Mutational analysis of a nanobody designed against Enhancer of rudimentary

The target is Enhancer of rudimentary (erh) from Anaeramoeba flamelloides: MSKREKHTILLLQISENRSSRTYYDYPTVTAAMNGICSIFEQKLREHTKNRNVEYDTEDINYFLDNITDISCLVLDFETNQYSPRSRNWIKERLKKHLIKISRRNENY

The starting binder is a 116-residue nanobody: EVQLVESGGGLVQPGRSLTLSCAASGFTSGWPSAGWYRQAPGKQRELVAAIIFKNINDADSVKGRFTISRDNAKNSIYLQMNSLRPEDTALYYCAAQRFNSPLDYWGQGTQVTVSS

In silico complex, binder last:
């Protein structure tokens, strides 16, 4: 067992309307990154009607930059407290996540 | 303020080509969702082609003949119309959407008339 899971709370206000404020609980940072991708992919499907959507890191970064407010709280096992993470931290972590998923999903 | 300005319309013979352009201004971070719509006299406005990031949705009636594209550096979208037919005659509108909003921005339209 090399690592403990890091519970992650995503805090999101997707539009300027305060009623768009919400949060999501994830068991790990990786699950939170998958969750952000799913939110973005659903948005793409709403506009294109295609179930097979394409995007890269630049595309999802535009999405993140147009969200009114986004941050997350990541459990720090050393202090047993949640550490706040900024939009920029999320963008960098998501970039690494997308590269990793792309390599895993490549077939021969 | 957001403005969309179409250009490139005109009178053309069947079988010819036209390129429509839509220049956008007033968006601070770009406009990931945009499209071309058209309205012929006595008909409802209909989608011709839409683009969001890398994803394209074309109407069946124009598939294979019309191509939407975007140039983010010029804040512009284009509609290349090939093999034009008289039934393509319509007022063509550019429309854009900010992230997570309905389509709120429309141009004034540019007339395309396909006639012998």
């Amino acid at each position: 067992m090399s690592k403990r899971e890091k519970h992650t709370i995503l805090l999101l206000q997707i539009s300027e309307n305060r009623s768009s404020r919400t949060y999501y609980d994830y068991p790990t940072v990786t699950a939170a990154m998958n969750g952000i991708c799913s939110i973005f992919e659903q948005k793409l499907r709403e506009h294109t009607k295609n179930r097979n959507v394409e995007y890269d890191t630049e595309d999802i970064n535009y999405f993140l930059d147009n969200i009114t407010d986004i941050s997350c709280l990541v459990l720090d096992f050393e202090t047993n407290q949640y550490s706040p993470r900024s939009r920029n931290w999320i963008k960098e972590r998501l970039k690494k996540h997308l590269i990793k998923i792309s390599r895993r999903n490549e077939n021969y | 303020e957001v403005q969309l300005v179409e250009s490139g319309g005109g009178l053309v013979q069947p079988g010819r080509s036209l390129t429509l352009s839509c220049a956008a201004s007033g968006f601070t971070s770009g406009w990931p969702s945009a499209g071309w719509y058209r309205q012929a006299p006595g008909k409802q406005r209909e989608l011709v082609a839409a683009i969001i990031f890398k994803n394209i949705n074309d109407a069946d009636s124009v598939k294979g003949r019309f191509t939407i594209s975007r140039d983010n550096a010029k804040n512009s979208i284009y509609l290349q119309m090939n093999s034009l037919r008289p039934e393509d005659t319509a007022l063509y509108y550019c429309a854009a959407q900010r992230f997570n909003s309905p389509l709120d921005y429309w141009g004034q339209g540019t007339q395309v008339t396909v006639s012998s």

Numbering is sequential along each chain, without an antibody scheme. The target site comprises two helical stretches, bearing F40, K43, L44 and H47, and D59, Y62, F63 and N66, together with the connecting loop T48–D56 and a flank formed by I14–E16, I67 and T68. The nanobody initially engages it through CDR2 and CDR3. All structures and binding outcomes here come from computation rather than experiment. Each mutant is compared with its parent, the best design so far.

The first mutant is A34V+F53L. Binder A34 makes no stable contact, while F53 in CDR2 rests against target F40, L44, D59 and Y62. Introducing the pair greatly decreases predicted affinity. No reliable pose emerges, so the cause is uncertain.

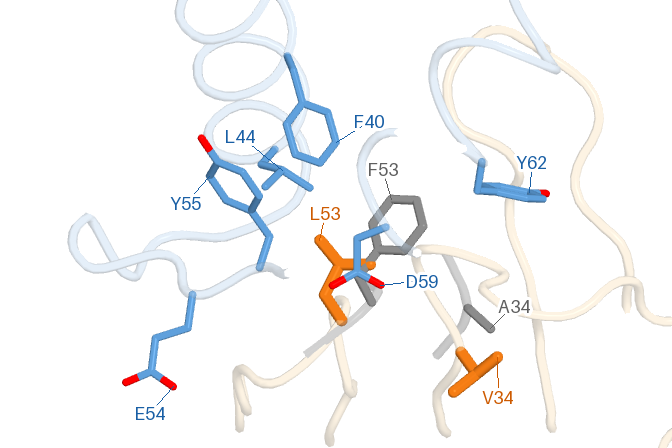
F53L+A34V near target F40, L44, D59 and Y62, with old side chains gray, new ones orange and target residues blue. Only one of the repeated predictions is pictured each time, with dashes for its possible hydrogen bonds; only those that persist from model to model count as bonds in the text.

F53L+N100R combines the same leucine with a change to CDR3's N100, which grazes target I14, S15 and K43. It is likely a major setback. Again the binder cannot be placed confidently, and suspicion falls on the shared F53L.

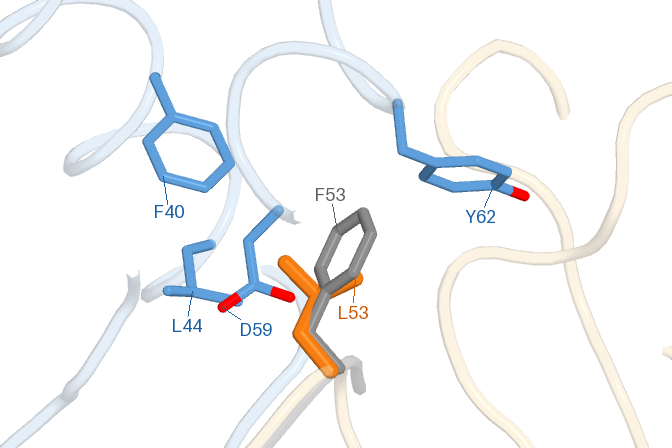
F53L among target F40, L44, D59 and Y62.

In P32F+N57D, CDR1's P32 has no lasting partner and CDR2's N57 lies against target T48. Once both mutations are introduced, the modelled interaction strengthens, and this mutant becomes the parent. F32 meets target K43 and H47, while D57 hydrogen-bonds to target T48 and the K49 backbone. Either the added aromatic surface or the polar grip on the loop could be responsible.

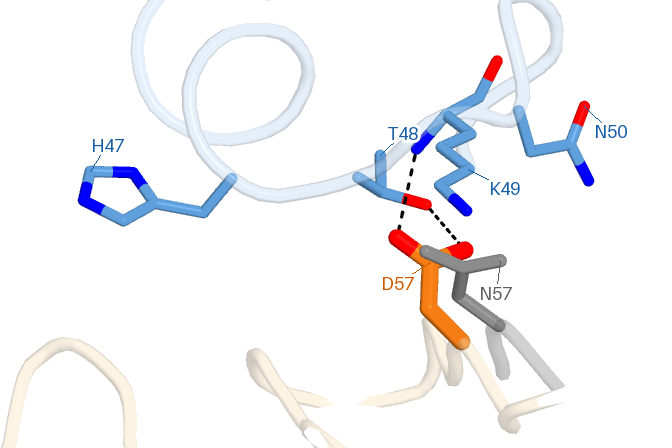
N57D beside target H47, T48, K49 and N50.

F53L+N100R is applied to this parent, where binder F53 retains its partners and N100 forms a backbone hydrogen bond with target E16. The predicted outcome is a large loss of affinity. No dependable pose is available to explain it.

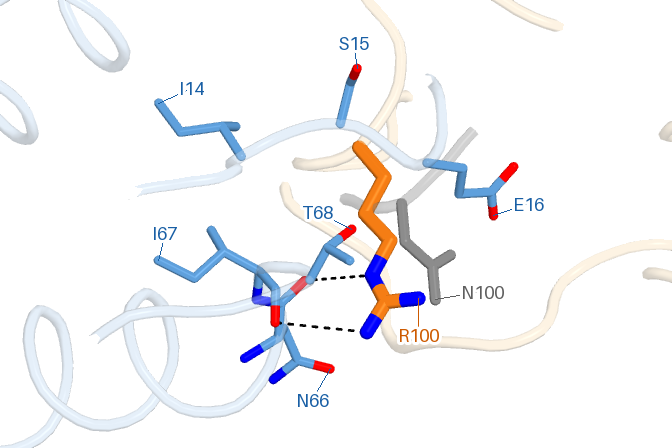
N100R near target I14–E16 and N66–T68.

F53L+D58Y alters the same phenylalanine and binder D58, which has no regular contact. Introducing them sharply lowers predicted affinity. Y58 finds no partner, while L53 keeps target F40, L44 and D59 but loses Y62. Leucine may fill this hydrophobic patch less well than a flat ring.

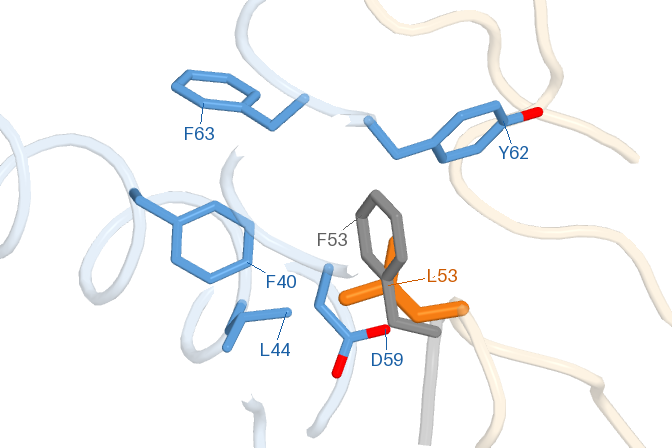
F53L with target F40, L44, D59, Y62 and F63.

F32D+Q97Y replaces the binder ring lying on target K43 and H47, and a CDR3 glutamine hydrogen-bonded to H47. It is likely a setback. D32 only brushes target Y62 and N66, and Y97 touches H47 without the bond; either loss could matter.

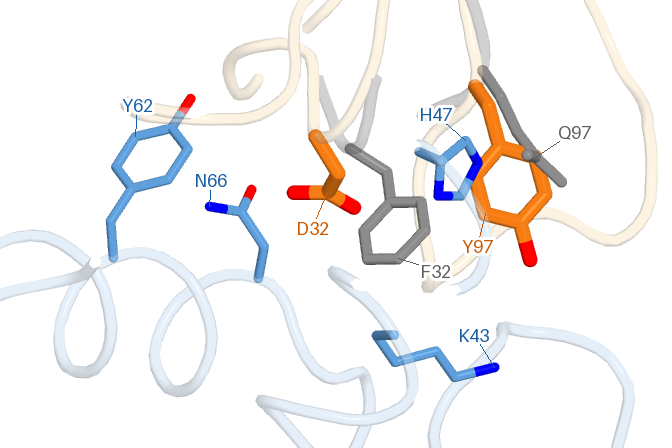
F32D+Q97Y near target K43, H47, Y62 and N66.

In I52A+P102D, binder I52 contacts target L44 and H47, whereas P102 lacks a steady partner. With both introduced, the computed interaction strengthens, and both are carried forward. A52 scarcely reaches the target and D102 stays unengaged, but binder F32 gains target F40, L44 and F63. Trimming position 52 plausibly lets that ring settle between the helices.

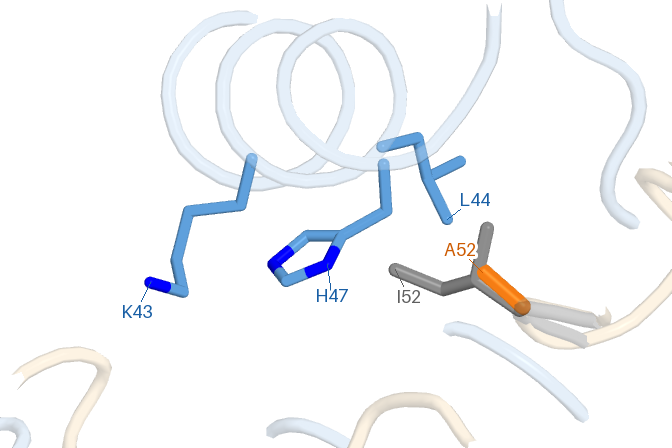
I52A beside target K43, L44 and H47.

G30D+A52V changes binder G30, whose backbone bonds to target N66, and A52, which skims target L44 and H47. Predicted affinity is essentially unchanged, and the parent stays. D30 only grazes the target, V52 contacts H47, and binder F32 loses target F40, so small gains and losses may cancel.

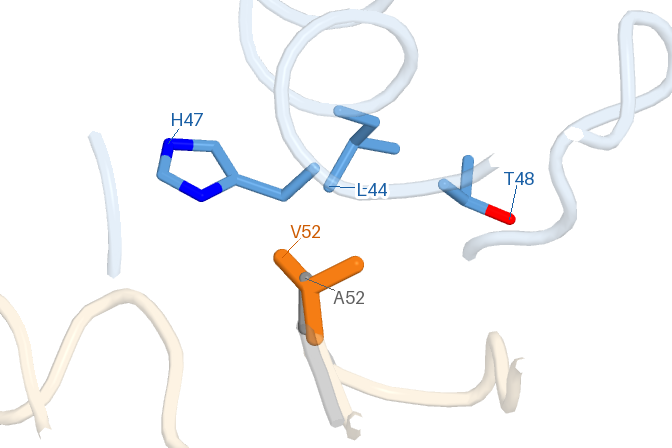
A52V beside target L44, H47 and T48.

In N55W+R98Y, binder N55 touches target V53 and bonds to the E54 backbone, while R98 just reaches target E16. Introducing these aromatics greatly reduces expected affinity. W55 lies on target T48 without the backbone bond, and Y98 is unengaged. The target loop may prefer a small polar partner.

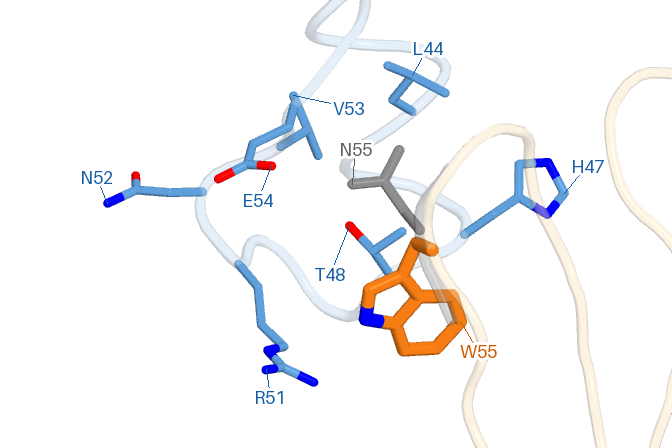
N55W near target T48, V53 and E54.

F32Y+N100H modifies binder F32, now surrounded by target F40, K43, L44, H47 and F63, and N100, which rests on target S15. It is likely a setback. H100 touches target I14 and S15, but Y32 holds no stable contact, perhaps because its hydroxyl is costly to bury.

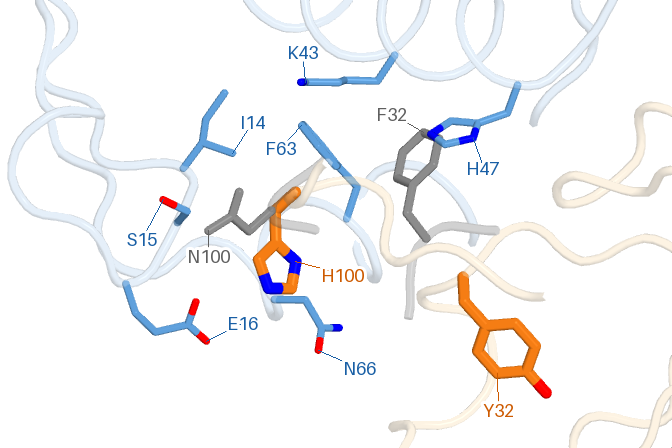
F32Y+N100H with target I14, S15, K43, H47 and F63.

F53R+F99E places charges at binder F53, on the helical patch, and F99, which covers target Y62, F63 and N66. The modelled interaction weakens severely. No trustworthy pose remains, although charged groups would presumably suit these largely nonpolar surfaces poorly.

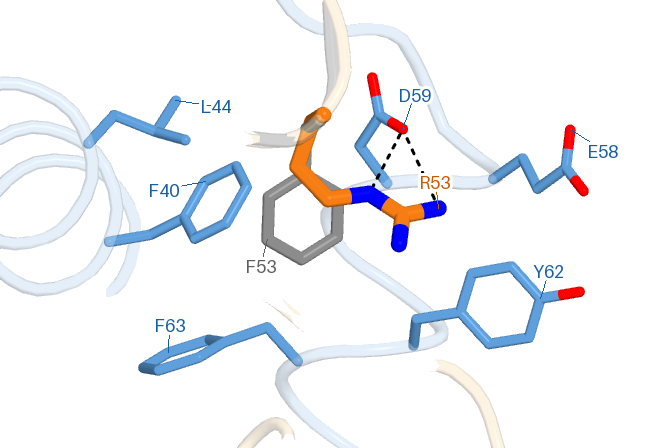
F53R among target F40, L44, D59 and Y62.

In W31F+N100R, binder W31 lightly touches target Y62 and N100 contacts target S15. The predicted outcome is a gain of affinity, making this the parent. F31 remains peripheral, whereas R100 lies against target S15 and T68, pairs its backbone with that of E16, and hydrogen-bonds to the N66 and I67 backbones. Arginine's reach and donor groups offer the likelier explanation, though neither mutation is isolated. This also points to F53L in the earlier F53L+N100R losses.

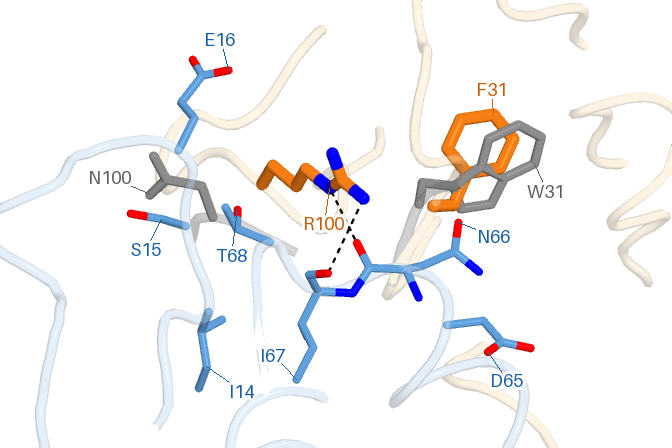
N100R+W31F with target S15, E16, N66, I67 and T68.

F53L+Q97K alters binder F53, still on its patch, and Q97, still bonded to target H47. Introducing the pair strongly decreases predicted affinity. L53 keeps the phenylalanine's partners, but K97 loses the hydrogen bond and binder F32 loses target F40 and F63. The binder's rings at 32 and 53 may support each other.

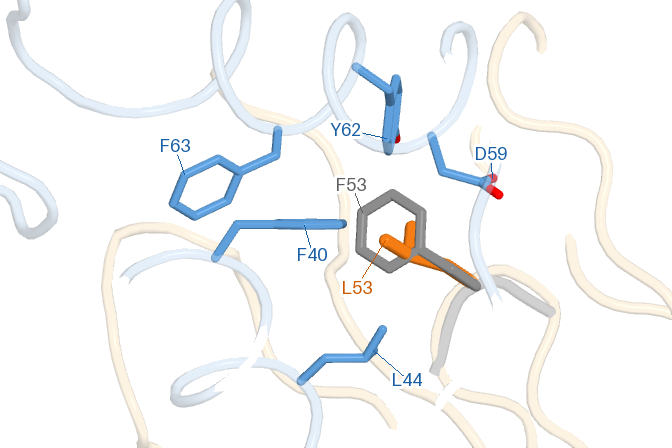
F53L beside target F40, L44, Y62 and F63.

G30D+F53L changes that phenylalanine along with binder G30, now only skirting target Y62 and N66. It is likely a severe setback. D30 remains marginal, L53 loses target D59, and binder F32 again loses target F40 and F63. Since G30D is tolerated alongside A52V, leucine is the probable cause.

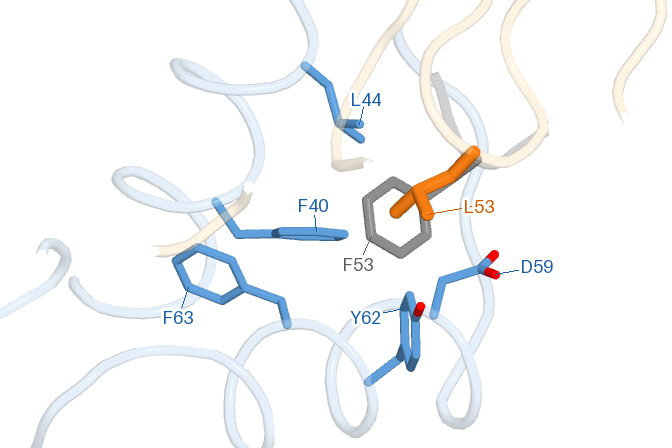
F53L near target F40, D59, Y62 and F63.

S33T+F53W enlarges binder S33, which hydrogen-bonds to target H47, and F53, between the target helices. Once both are introduced, the computed interaction weakens greatly. Crowding is conceivable, but without a credible pose it remains conjecture.

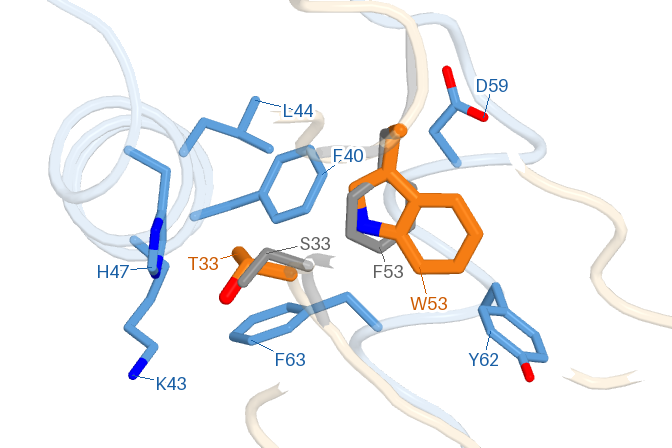
F53W+S33T with target F40, L44, H47 and Y62.

F32Y+D57L changes binder F32, seated between the helices, and D57, bonded to target T48 and K49. The predicted outcome is a large loss of affinity. Y32 bonds to the target K43 and L44 backbones but leaves F40 and F63, while L57 touches the loop without bonding. The new polar contacts apparently cannot repay those losses.

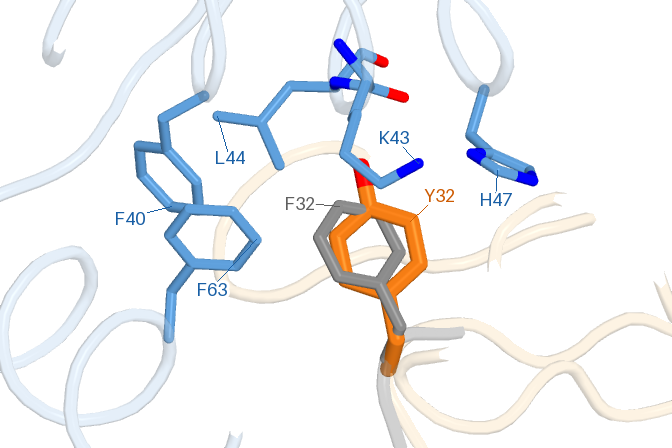
F32Y among target F40, K43, L44, H47 and F63.

R98D+R100M replaces binder R98, now salt-bridged to target E16, and R100, bonded to the target's flank. Introducing them lowers expected affinity. D98 disengages and M100 touches only target I14, suggesting that this region rewards positive charge and hydrogen-bond donors.

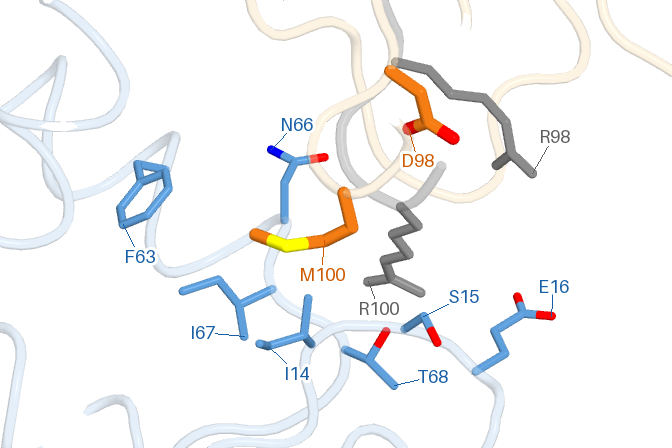
R100M+R98D near target I14–E16 and N66–T68.

F53N+K54H alters binder F53, on the hydrophobic patch, and K54, which forms salt bridges with target D56 and D59. It is likely a major setback. The pose is unresolved, but removing both a ring and a complementary charge is a plausible cause.

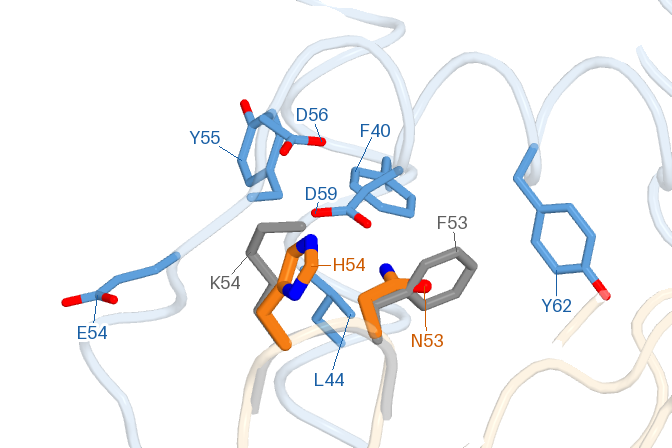
F53N+K54H with target F40, L44, D56, D59 and Y62.

F53L+F99W changes two binder phenylalanines that both contact target Y62. With these introduced, the modelled interaction weakens sharply. W99 retains target Y62, F63 and N66, whereas L53 loses target D59 and binder F32 loses target F40 and F63. The recurring pattern implicates F53L.

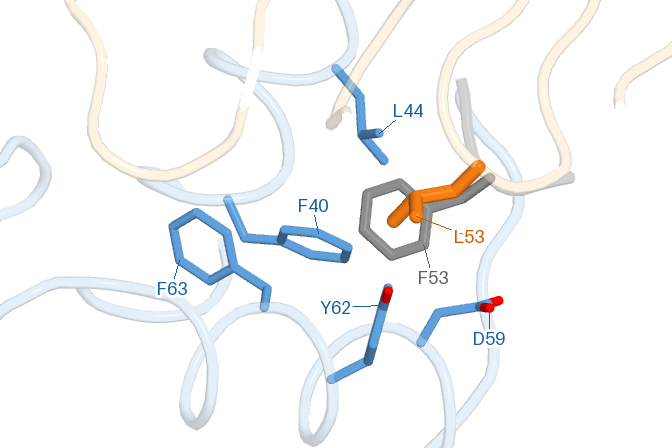
F53L against target F40, L44, D59, Y62 and F63.

The best design carries W31F+P32F+I52A+N57D+N100R+P102D. It is predicted to bind far better than the starting nanobody, with moderate confidence in its interface.

Its sequence is: EVQLVESGGGLVQPGRSLTLSCAASGFTSGFFSAGWYRQAPGKQRELVAAIAFKNIDDADSVKGRFTISRDNAKNSIYLQMNSLRPEDTALYYCAAQRFRSDLDYWGQGTQVTVSS

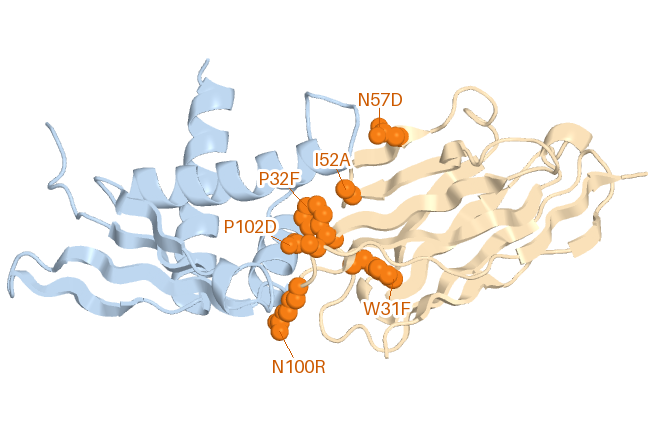
The final complex, with the target pale blue, the binder pale orange and side chains that differ from the start as orange spheres.

The predictions favor an aromatic core against the target helices: phenylalanine at binder positions 32 and 53, F99 alongside, and a small residue at 52 to leave room. Every mutant replacing F53 fares far worse, although each carries a second mutation. Around this core they favor polar partners: binder S33 and Q97 for target H47, binder N55 and D57 for the connecting loop, binder K54 and R98 for the target's acidic side chains, and binder R100 for the backbone of target N66 and I67. They argue against aliphatic, polar or larger residues at 53, a hydroxyl or charge at 32, and trading peripheral hydrogen bonds and salt bridges for hydrophobic bulk.